Tuning a nanobody against a CsbD-like protein

The surface this nanobody covers on its target, a CsbD-like protein from Halanaerobium, has two parts. One is a helical stretch near the start of the chain, rich in aspartates and small polar side chains. The other is the far end of the chain, where aromatic residues sit among lysines. Every structure and binding effect described here is computed, not measured.

Target: MDKQQLKSDWDDLKDSVQQKWDELTDQDFSEIKGDKDKLISHIQDKYQQSKEKATQEVNKWLAKFDK

Starting nanobody: DVQLVESGGGLVQAGGSLRVSCAASGRTRLILGMGWFRQAPGKEREFVAAISLIDDTTYYADSVKGRFTISRDSAKNTVYLQMNSLKPEDTAVYYCAASNAADDDYYYRPSRYKYWGQGTQVTVSS

Modelled complex:
Amino acid sequence: MDKQQLKSDWDDLKDSVQQKWDELTDQDFSEIKGDKDKLISHIQDKYQQSKEKATQEVNKWLAKFDK
Amino acid sequence: DVQLVESGGGLVQAGGSLRVSCAASGRTRLILGMGWFRQAPGKEREFVAAISLIDDTTYYADSVKGRFTISRDSAKNTVYLQMNSLKPEDTAVYYCAASNAADDDYYYRPSRYKYWGQGTQVTVSS
């Protein structure tokens, strides 16, 4: 799933996002608005992860939709 | 924006076989798992089988293991449930369900599934 698909599908991905990252709140979801860089930044903050680790996890999650 | 359509239900004698199908359409790139649930009159909807569309891992309720097989068409967003050695207690409406969850935890729970079909009746006569 590329950046444009993530943005267009964001509202339908809420359950997938919050099941994967259960520390992300409804407020986090509303602020991210399908922006990949914002998703990574919110994960870094909530899980105290490096940018590299959070990017890796987001990329792994996005790749699952390219089945 | 994702639609699921079941087909293949009907009347079959005990000990017989039946195959039901579920076709997914719309934004199918969002679907990471599909499954089958069933509901008999006066009972709660129960898990039957599920398959991951990521790696083809399959899951079964204990009541159907060895008799039912879930599979999919790798070229299409269609899943199948092959039901062998059918019993009268298998009589139910069978529902197709689809999930966009990336992890396989709680695959047996209806709340895990975002998209649902209309159901297809399976009746097993003695």
């Amino acid at each position: 799933m590329d950046k444009q698909q993530l943005k267009s599908d964001w509202d339908d991905l809420k359950d997938s996002v919050q099941q994967k990252w259960d520390e992300l709140t409804d407020q986090d979801f509303s602020e991210i608005k399908g922006d990949k860089d914002k998703l990574i930044s919110h994960i870094q903050d909530k899980y105290q992860q490096s940018k590299e680790k959070a990017t890796q996890e987001v990329n792994k999650w996005l790749a699952k939709f390219d089945k | 924006d994702v639609q699921l359509v079941e087909s293949g239900g009907g009347l079959v004698q005990a000990g017989g076989s039946l195959r039901v199908s579920c076709a997914a359409s719309g934004r199918t790139r969002l679907i990471l798992g599909m499954g089958w649930f069933r509901q008999a009159p006066g009972k709660e909807r129960e898990f039957v089988a599920a398959i991951s569309l990521i790696d083809d891992t399959t899951y079964y309720a204990d009541s159907v293991k060895g008799r039912f097989t879930i599979s999919r068409d790798s070229a299409k967003n269609t899943v199948y449930l092959q039901m062998n050695s059918l019993k009268p207690e298998d009589t139910a409406v069978y529902y197709c369900a689809a999930s966009n969850a990336a992890d396989d935890d709680y695959y047996y729970r209806p709340s895990r599934y975002k998209y649902w079909g209309q159901g297809t009746q399976v009746t097993v006569s003695s």

Residues are numbered sequentially along each chain, not by an antibody scheme. In the binder's first loop, CDR1, R27 forms salt bridges with target D9 and D12, and R29 forms one with D9. Binder L30 rests on target D9, D12 and L13, and binder L32 on target K64, F65 and K67. CDR2 also meets those lysines, while CDR3 reaches target D12, S16 and K64.

A script picks the swaps, always in the binder. Each mutant is built on the best design so far, the incumbent, and compared with it.

If the starting design acquires R29Y, L32K and R112K, which way does predicted binding move? Result: sharply downward. The mutant cannot be placed reliably on the target. It gives up R29's salt bridge and puts a charge where leucine lay among the target's lysines, either of which could hurt. Binder R112 only grazed target Q19.

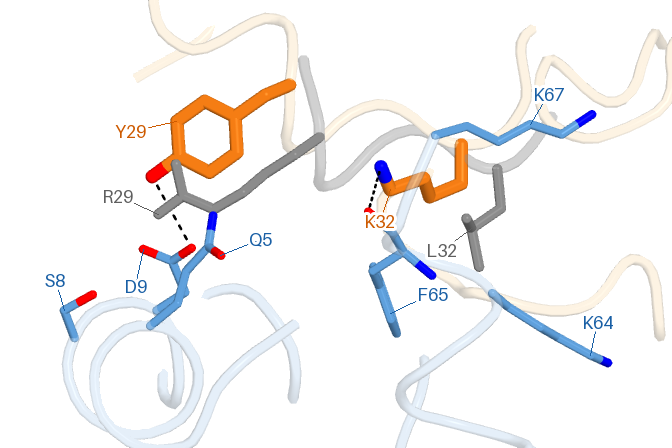
R29Y and L32K near target D9, K64, F65 and K67, with old side chains gray, new ones orange and target residues blue. These views use one predicted model apiece and draw its polar contacts as dashes; the text follows the consensus of the predictions, so the two can differ.

Is the L30I, A101L mutant predicted to hold the target more tightly? Result: seemingly yes, and it becomes the incumbent. I30 keeps leucine's partners. In CDR3, A101 only brushed target S16 and Q19, whereas L101 lies against both and D15 too. The larger side chain plausibly fills unused space along the helix, though the two swaps cannot be credited separately.

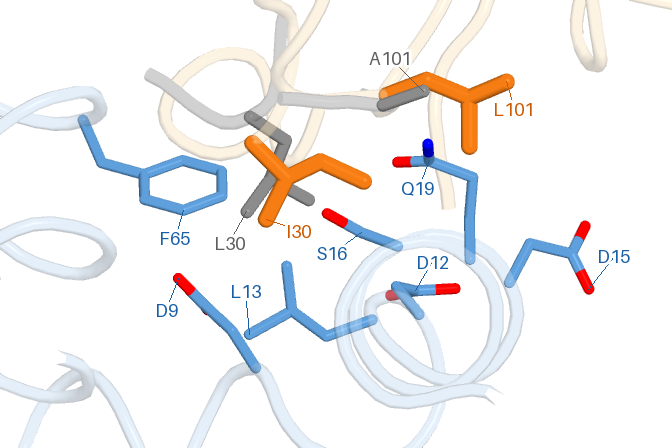
L30I and A101L beside target D9, D12, L13, D15, S16 and Q19.

After R27K, A102T and K114Q, how well is the nanobody expected to bind? Result: better than before, so all three carry forward. K27 keeps the salt bridge to target D12 but drops the one to D9. Where A102 offered a backbone hydrogen bond to target K64, T102 nestles against W61, K64 and F65. Q114 trades a salt bridge with target D15 for a hydrogen bond and packing, and binder Y115 gains a hydrogen bond to target D12. The added packing and bonding may outweigh the lost charge pairs.

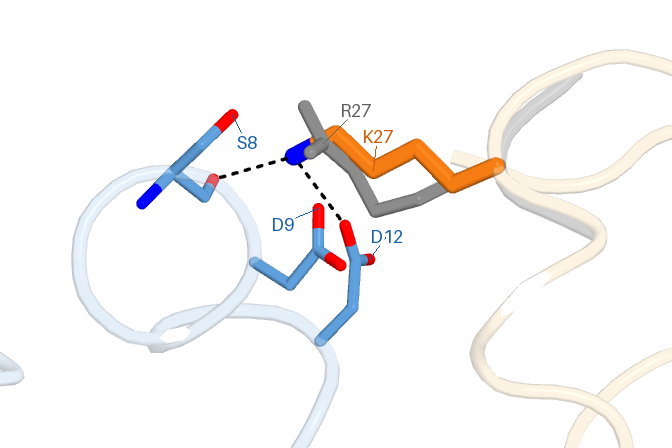
R27K beside target S8, D9 and D12.

What do L32I and L101H do to predicted affinity? Result: they lower it. I32 still meets target F65 and K67 but lets go of K64, and H101 keeps target D15 and Q19 but loses S16. Hydrogen bonds from binder Q114 and Y115 also disappear. Leucine's shape may fit better at either site.

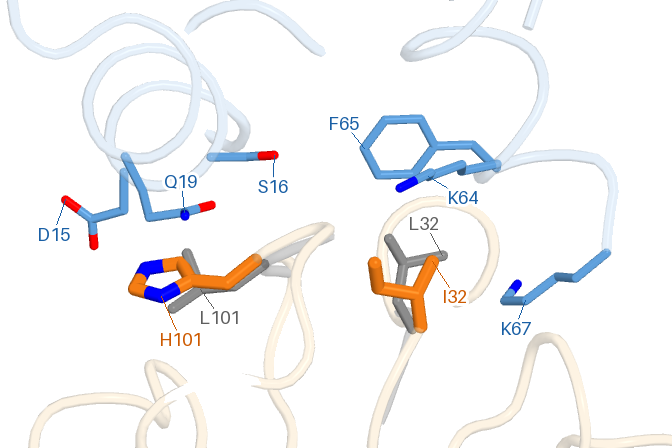
L32I and L101H with target D15, S16, Q19, K64, F65 and K67.

Should the T28M, N100R, T102Y mutant bind better or worse than the incumbent? Result: far worse, by prediction. M28 gains a backbone hydrogen bond to target K67, and R100 adds a salt bridge to target D15. Y102, however, finds no lasting contact where threonine met target W61, K64 and F65. The ring may be too large for that spot, and the new bonds do not rescue the mutant.

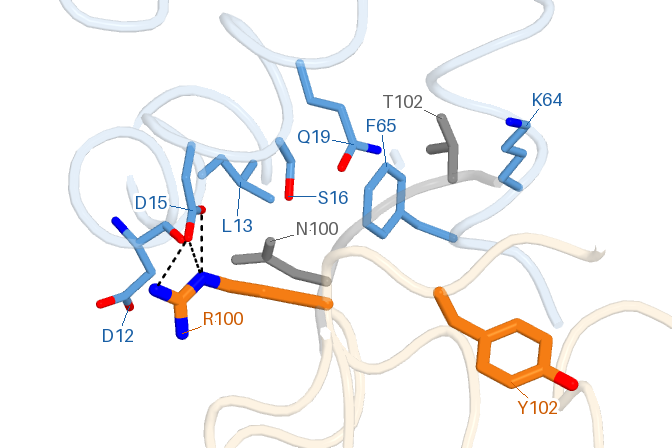
N100R and T102Y with target D12, D15, S16, K64 and F65.

Does the I30L, L32Y mutant gain or lose computed affinity? Result: it loses a great deal. No dependable bound arrangement emerges. Position 30 merely returns to the leucine that docked in the starting design, so suspicion falls more on the bulky tyrosine facing target K64, F65 and K67, though it is not tested alone.

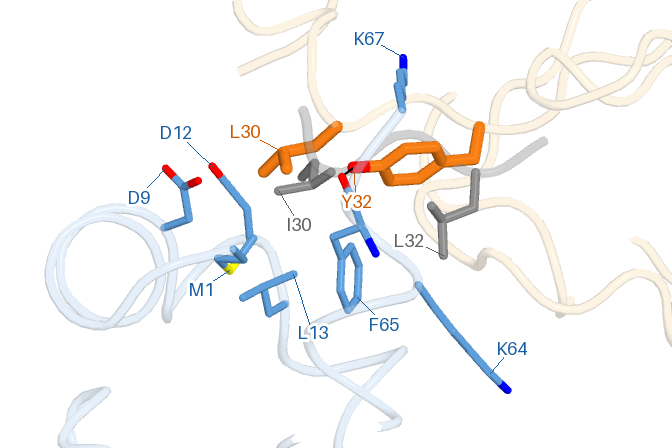
I30L and L32Y with target D9, D12, L13, K64, F65 and K67.

If the incumbent acquires L32W and D103E, which way does modelled binding move? Result: steeply downward. The mutant's position on the target is uncertain, so only the old contacts offer clues. Tryptophan is much larger than the leucine beside target F65, and lengthening binder D103 could disturb its hydrogen bond to target Q19.

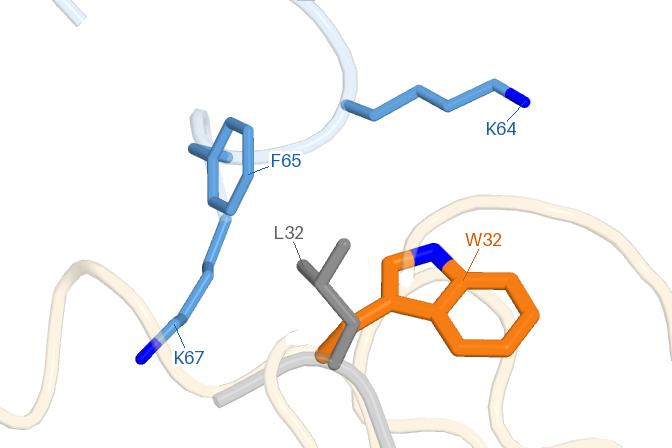
L32W beside target K64, F65 and K67.

Is the R29K, I54V, T102L mutant expected to hold on more tightly? Result: seemingly not; its grip loosens greatly. K29 stays positive but pairs with target D66 instead of D9. In CDR2, the shorter V54 only skims target K64, which isoleucine leaned on. L102 also just grazes K64, leaving target W61 and F65 behind. Even modest swaps can change a side chain's partners.

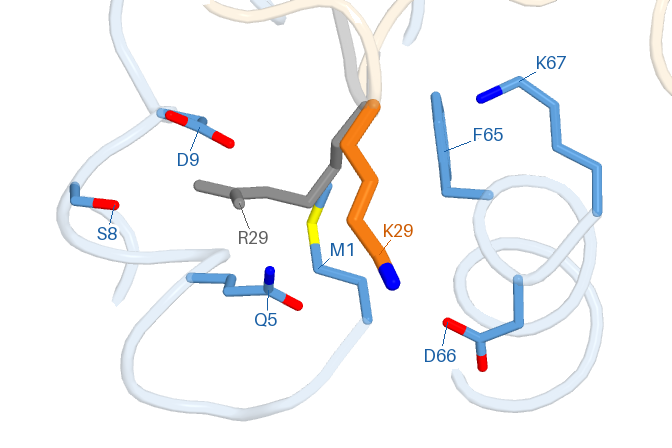
R29K with target Q5, D9, D66 and K67.

After K27R, T102R and Q114H, how well is the nanobody predicted to bind? Result: much less well than before. R27 recovers its salt bridge to target D9, and H114 preserves glutamine's contacts with target D15. The visible damage is at R102, which leaves the aromatic patch and hardly reaches target Q19, and at binder L32, which loses target K64. A long, positive side chain probably suits that lysine-flanked patch poorly.

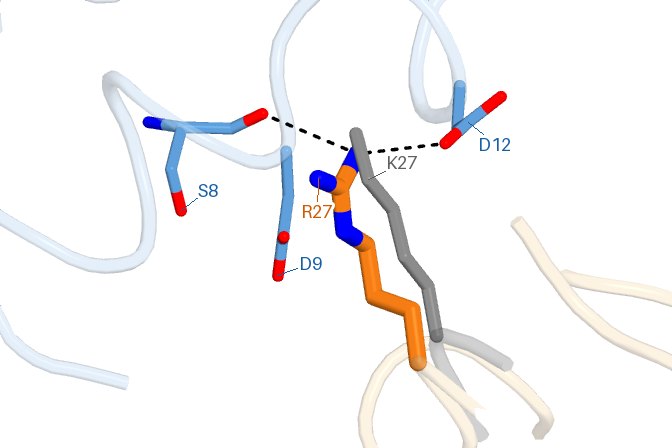
K27R beside target S8, D9 and D12.

What do R29F and L32Y do to computed affinity? Result: they lower it drastically. The prediction settles on no clear complex. Phenylalanine cannot replace arginine's charge pairing with target D9, and tyrosine again displaces the leucine at the target's tail. Either could be responsible.

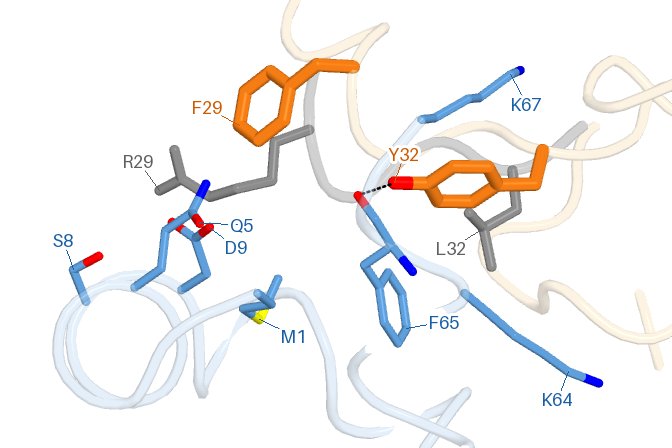
R29F and L32Y with target Q5, D9, K64, F65 and K67.

Should the T102I, D103N mutant bind better or worse than the incumbent? Result: it is predicted to bind worse. I102 keeps target K64 and adds a backbone hydrogen bond to Q19, but loses W61 and F65. N103 drops aspartate's hydrogen bond to target Q19 and finds no stable partner. Isoleucine branches as threonine does, so branching alone seems insufficient to hold the aromatic patch.

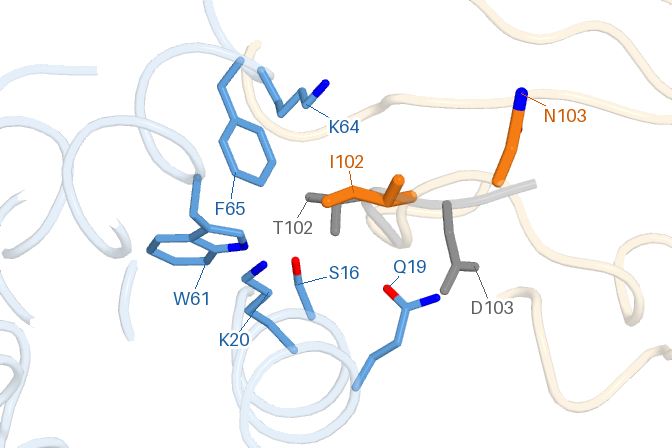
T102I and D103N with target Q19, W61, K64 and F65.

Does the L32F, Y115M mutant gain or lose predicted affinity? Result: it loses heavily. There is no trustworthy docked structure to inspect. Methionine lacks the hydroxyl with which binder Y115 could bond to target D12, and phenylalanine puts a rigid ring in leucine's place beside target F65.

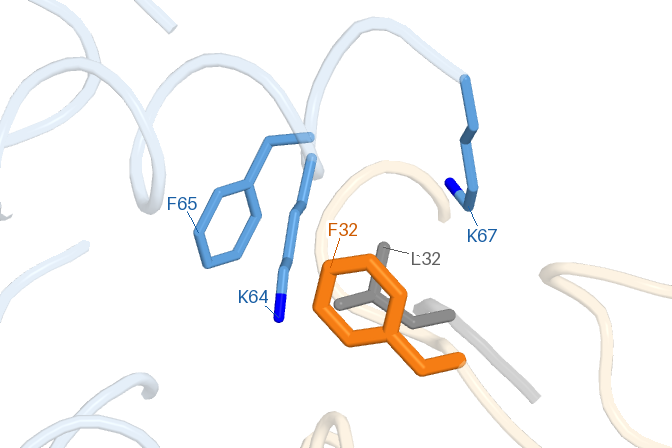
L32F beside target K64, F65 and K67.

If the incumbent acquires I31L, L32K and N100K, which way is binding expected to move? Result: far downward. This mutant also lacks a convincing placement. Binder I31 held target K67 through its backbone, which leucine could in principle do too. Likelier problems are repulsion between K32 and the target's lysines, or disruption of N100's hydrogen bonds to target D12 and S16.

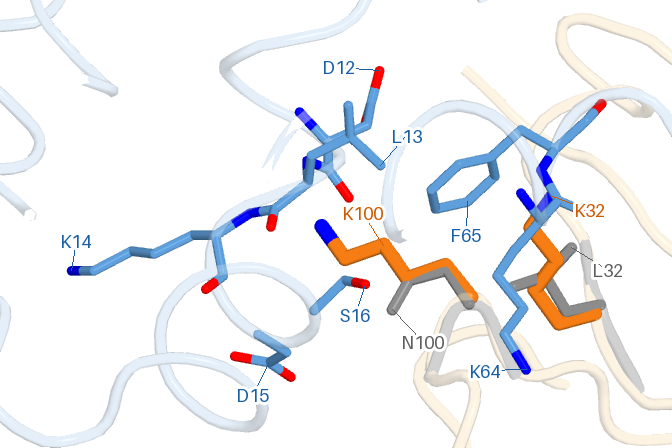
N100K and L32K, overlaid on the incumbent's pose, with target D12, S16, K64 and F65.

Is the R29K, L32I, D103G mutant predicted to hold the target more tightly? Result: seemingly not; its grip loosens. K29 loses the salt bridge to target D9 and makes only glancing contacts. I32 again misses target K64, and G103 has no side chain to bond with target Q19. Binder Q114 and Y115 lose their hydrogen bonds too, so the cost may be spread widely.

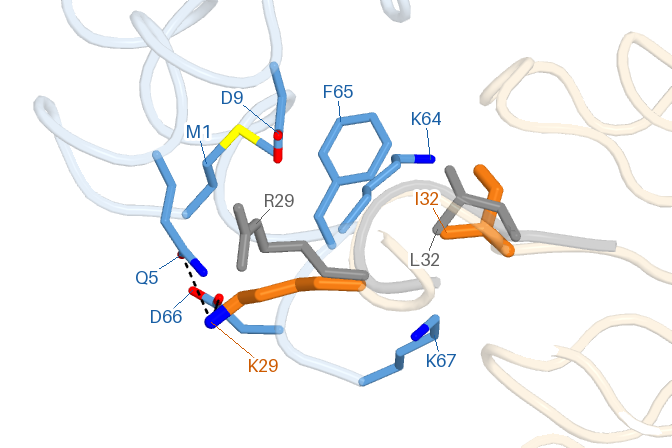
R29K and L32I with target Q5, D9, K64, F65 and K67.

After R29Y and L32N, how well is the nanobody expected to bind? Result: far less well than before. Y29 still reaches target D9, but with a hydrogen bond in place of a salt bridge. N32 touches target F65 and bonds to K67 while losing K64. Between them, binder I30 comes away from target D9 and D12, suggesting that the whole loop sits less snugly.

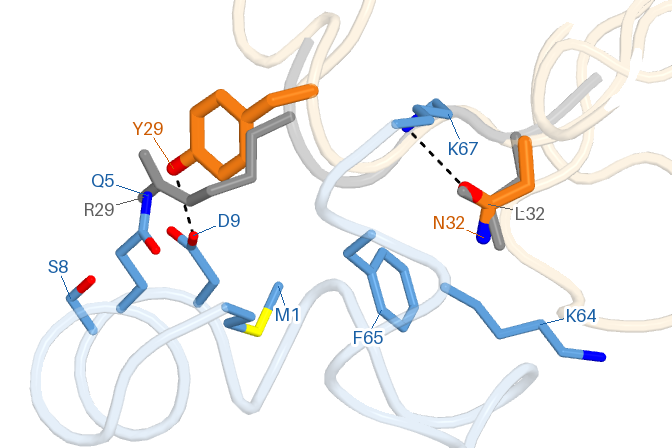
R29Y and L32N with target Q5, D9, K64, F65 and K67.

What do L32F, N100L and T102Q do to modelled affinity? Result: they lower it greatly. F32 retains leucine's partners, so a ring can fit here, perhaps at its neighbours' expense: binder R29 loses target Q5, and binder I30 loses target D9 and D12. L100 exchanges hydrogen bonds to target D12 and S16 for contact with D15. Q102 bonds to the backbone of target W61 but leaves F65.

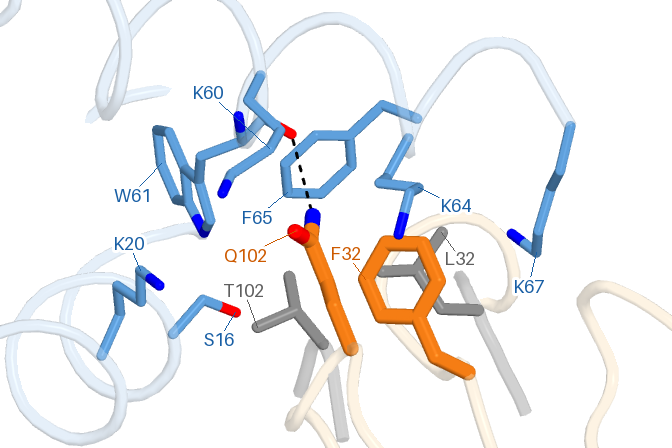
T102Q and L32F with target W61, K64, F65 and K67.

Should the I30Q, I31Y mutant bind better or worse than the incumbent? Result: far worse, as computed. No reliable binding mode is found. Binder I30 lay against target D9, D12, L13 and F65, and polar glutamine is probably a poor match for the last two. Tyrosine's bulk might also shift the backbone that bonded to target K67.

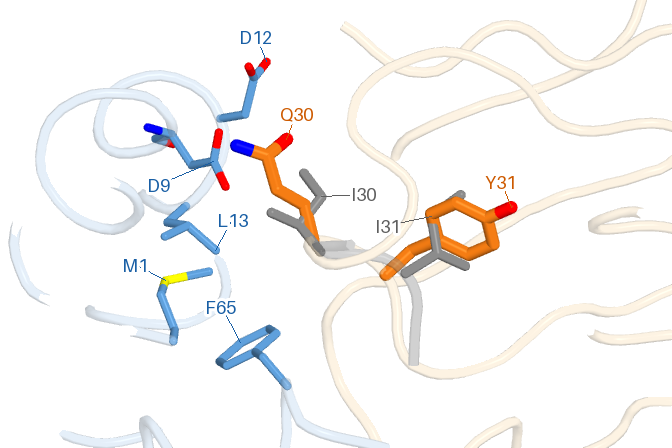
I30Q and I31Y, overlaid on the incumbent's pose, with target D9, D12, L13 and F65.

Does the N100V, Y108D mutant gain or lose predicted affinity? Result: it gains, and becomes the incumbent. V100 gives up asparagine's hydrogen bond to the backbone of target D12, but keeps its own backbone bond to S16 and now presses against that serine. A compact nonpolar side chain may sit well there. Binder position 108 has no persistent target contact before or after, so contacts cannot explain any part it plays.

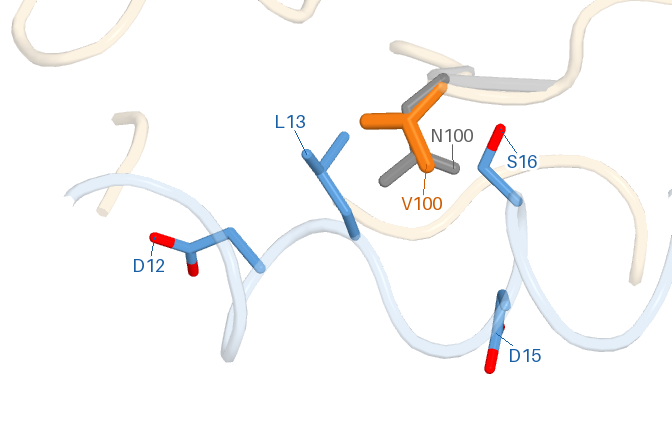
N100V beside target D12, L13, D15 and S16.

If this incumbent acquires R29V and I30Y, which way does predicted binding move? Result: sharply downward. V29 keeps the backbone bond to target K67 but loses Q5 and D9. Y30 retains isoleucine's partners and even adds a hydrogen bond to target D12, yet binder D1 and K27 lose their bonds to that same aspartate. The ring may be crowding them out.

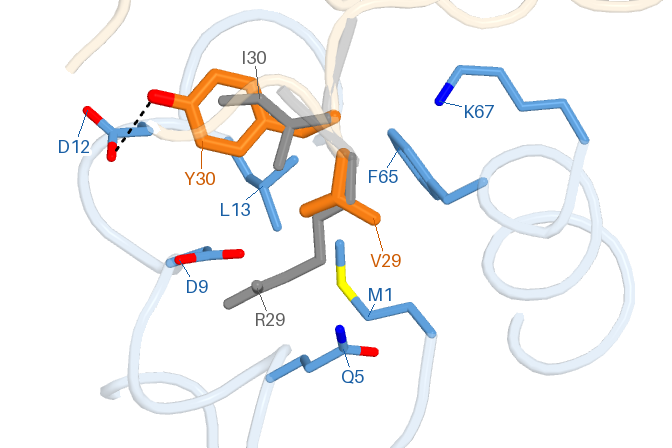
I30Y and R29V with target Q5, D9, D12, L13, F65 and K67.

The best design overall is the N100V, Y108D mutant, which also carries R27K, L30I, A101L, A102T and K114Q. It is predicted to bind far better than the start, with a confidently modelled interface.

Final nanobody: DVQLVESGGGLVQAGGSLRVSCAASGKTRIILGMGWFRQAPGKEREFVAAISLIDDTTYYADSVKGRFTISRDSAKNTVYLQMNSLKPEDTAVYYCAASVLTDDDYYDRPSRYQYWGQGTQVTVSS

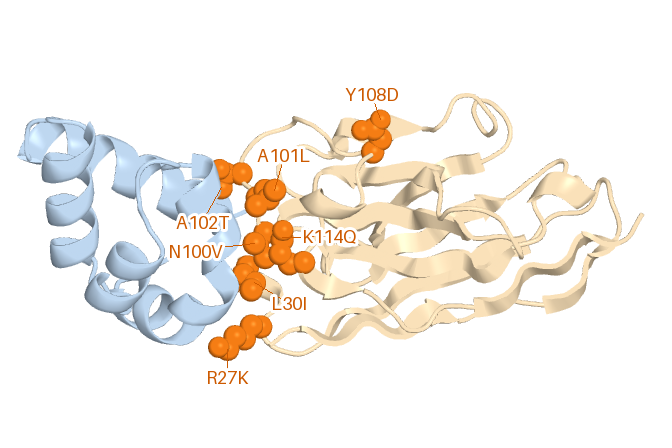
The final complex, with the target pale blue, the binder pale orange and side chains that differ from the start as orange spheres.

So what does this target want? Swaps always came in groups, so preferences at single positions are inferences. In CDR1, the predictions favor positive charges facing the acidic helix: in the final design, binder K27 pairs with target D9 and D12, and binder R29 with D9. Beside them they favor medium aliphatic side chains, I30 against target L13 and F65, and L32 against target K64, F65 and K67. The loop's backbone also holds target K67, while L53 and I54 in CDR2 lean on the two lysines.

In CDR3, the predictions favor close fit: compact V100 on target S16, a leucine at 101 spanning target D15, S16 and Q19, and a small threonine at 102 against target W61, K64 and F65. Polar binder residues D103, Q114 and Y115 add hydrogen bonds to target Q19, D15 and D12, respectively.

They disfavor replacing binder R29 or L32, even with close relatives, since every mutant that does so falls behind. The same goes for mutants with glutamine or tyrosine at 30, arginine, lysine or leucine at 100, or any of the larger side chains tried at 102. An extra salt bridge or hydrogen bond is not predicted to pay when the existing packing is lost along with it.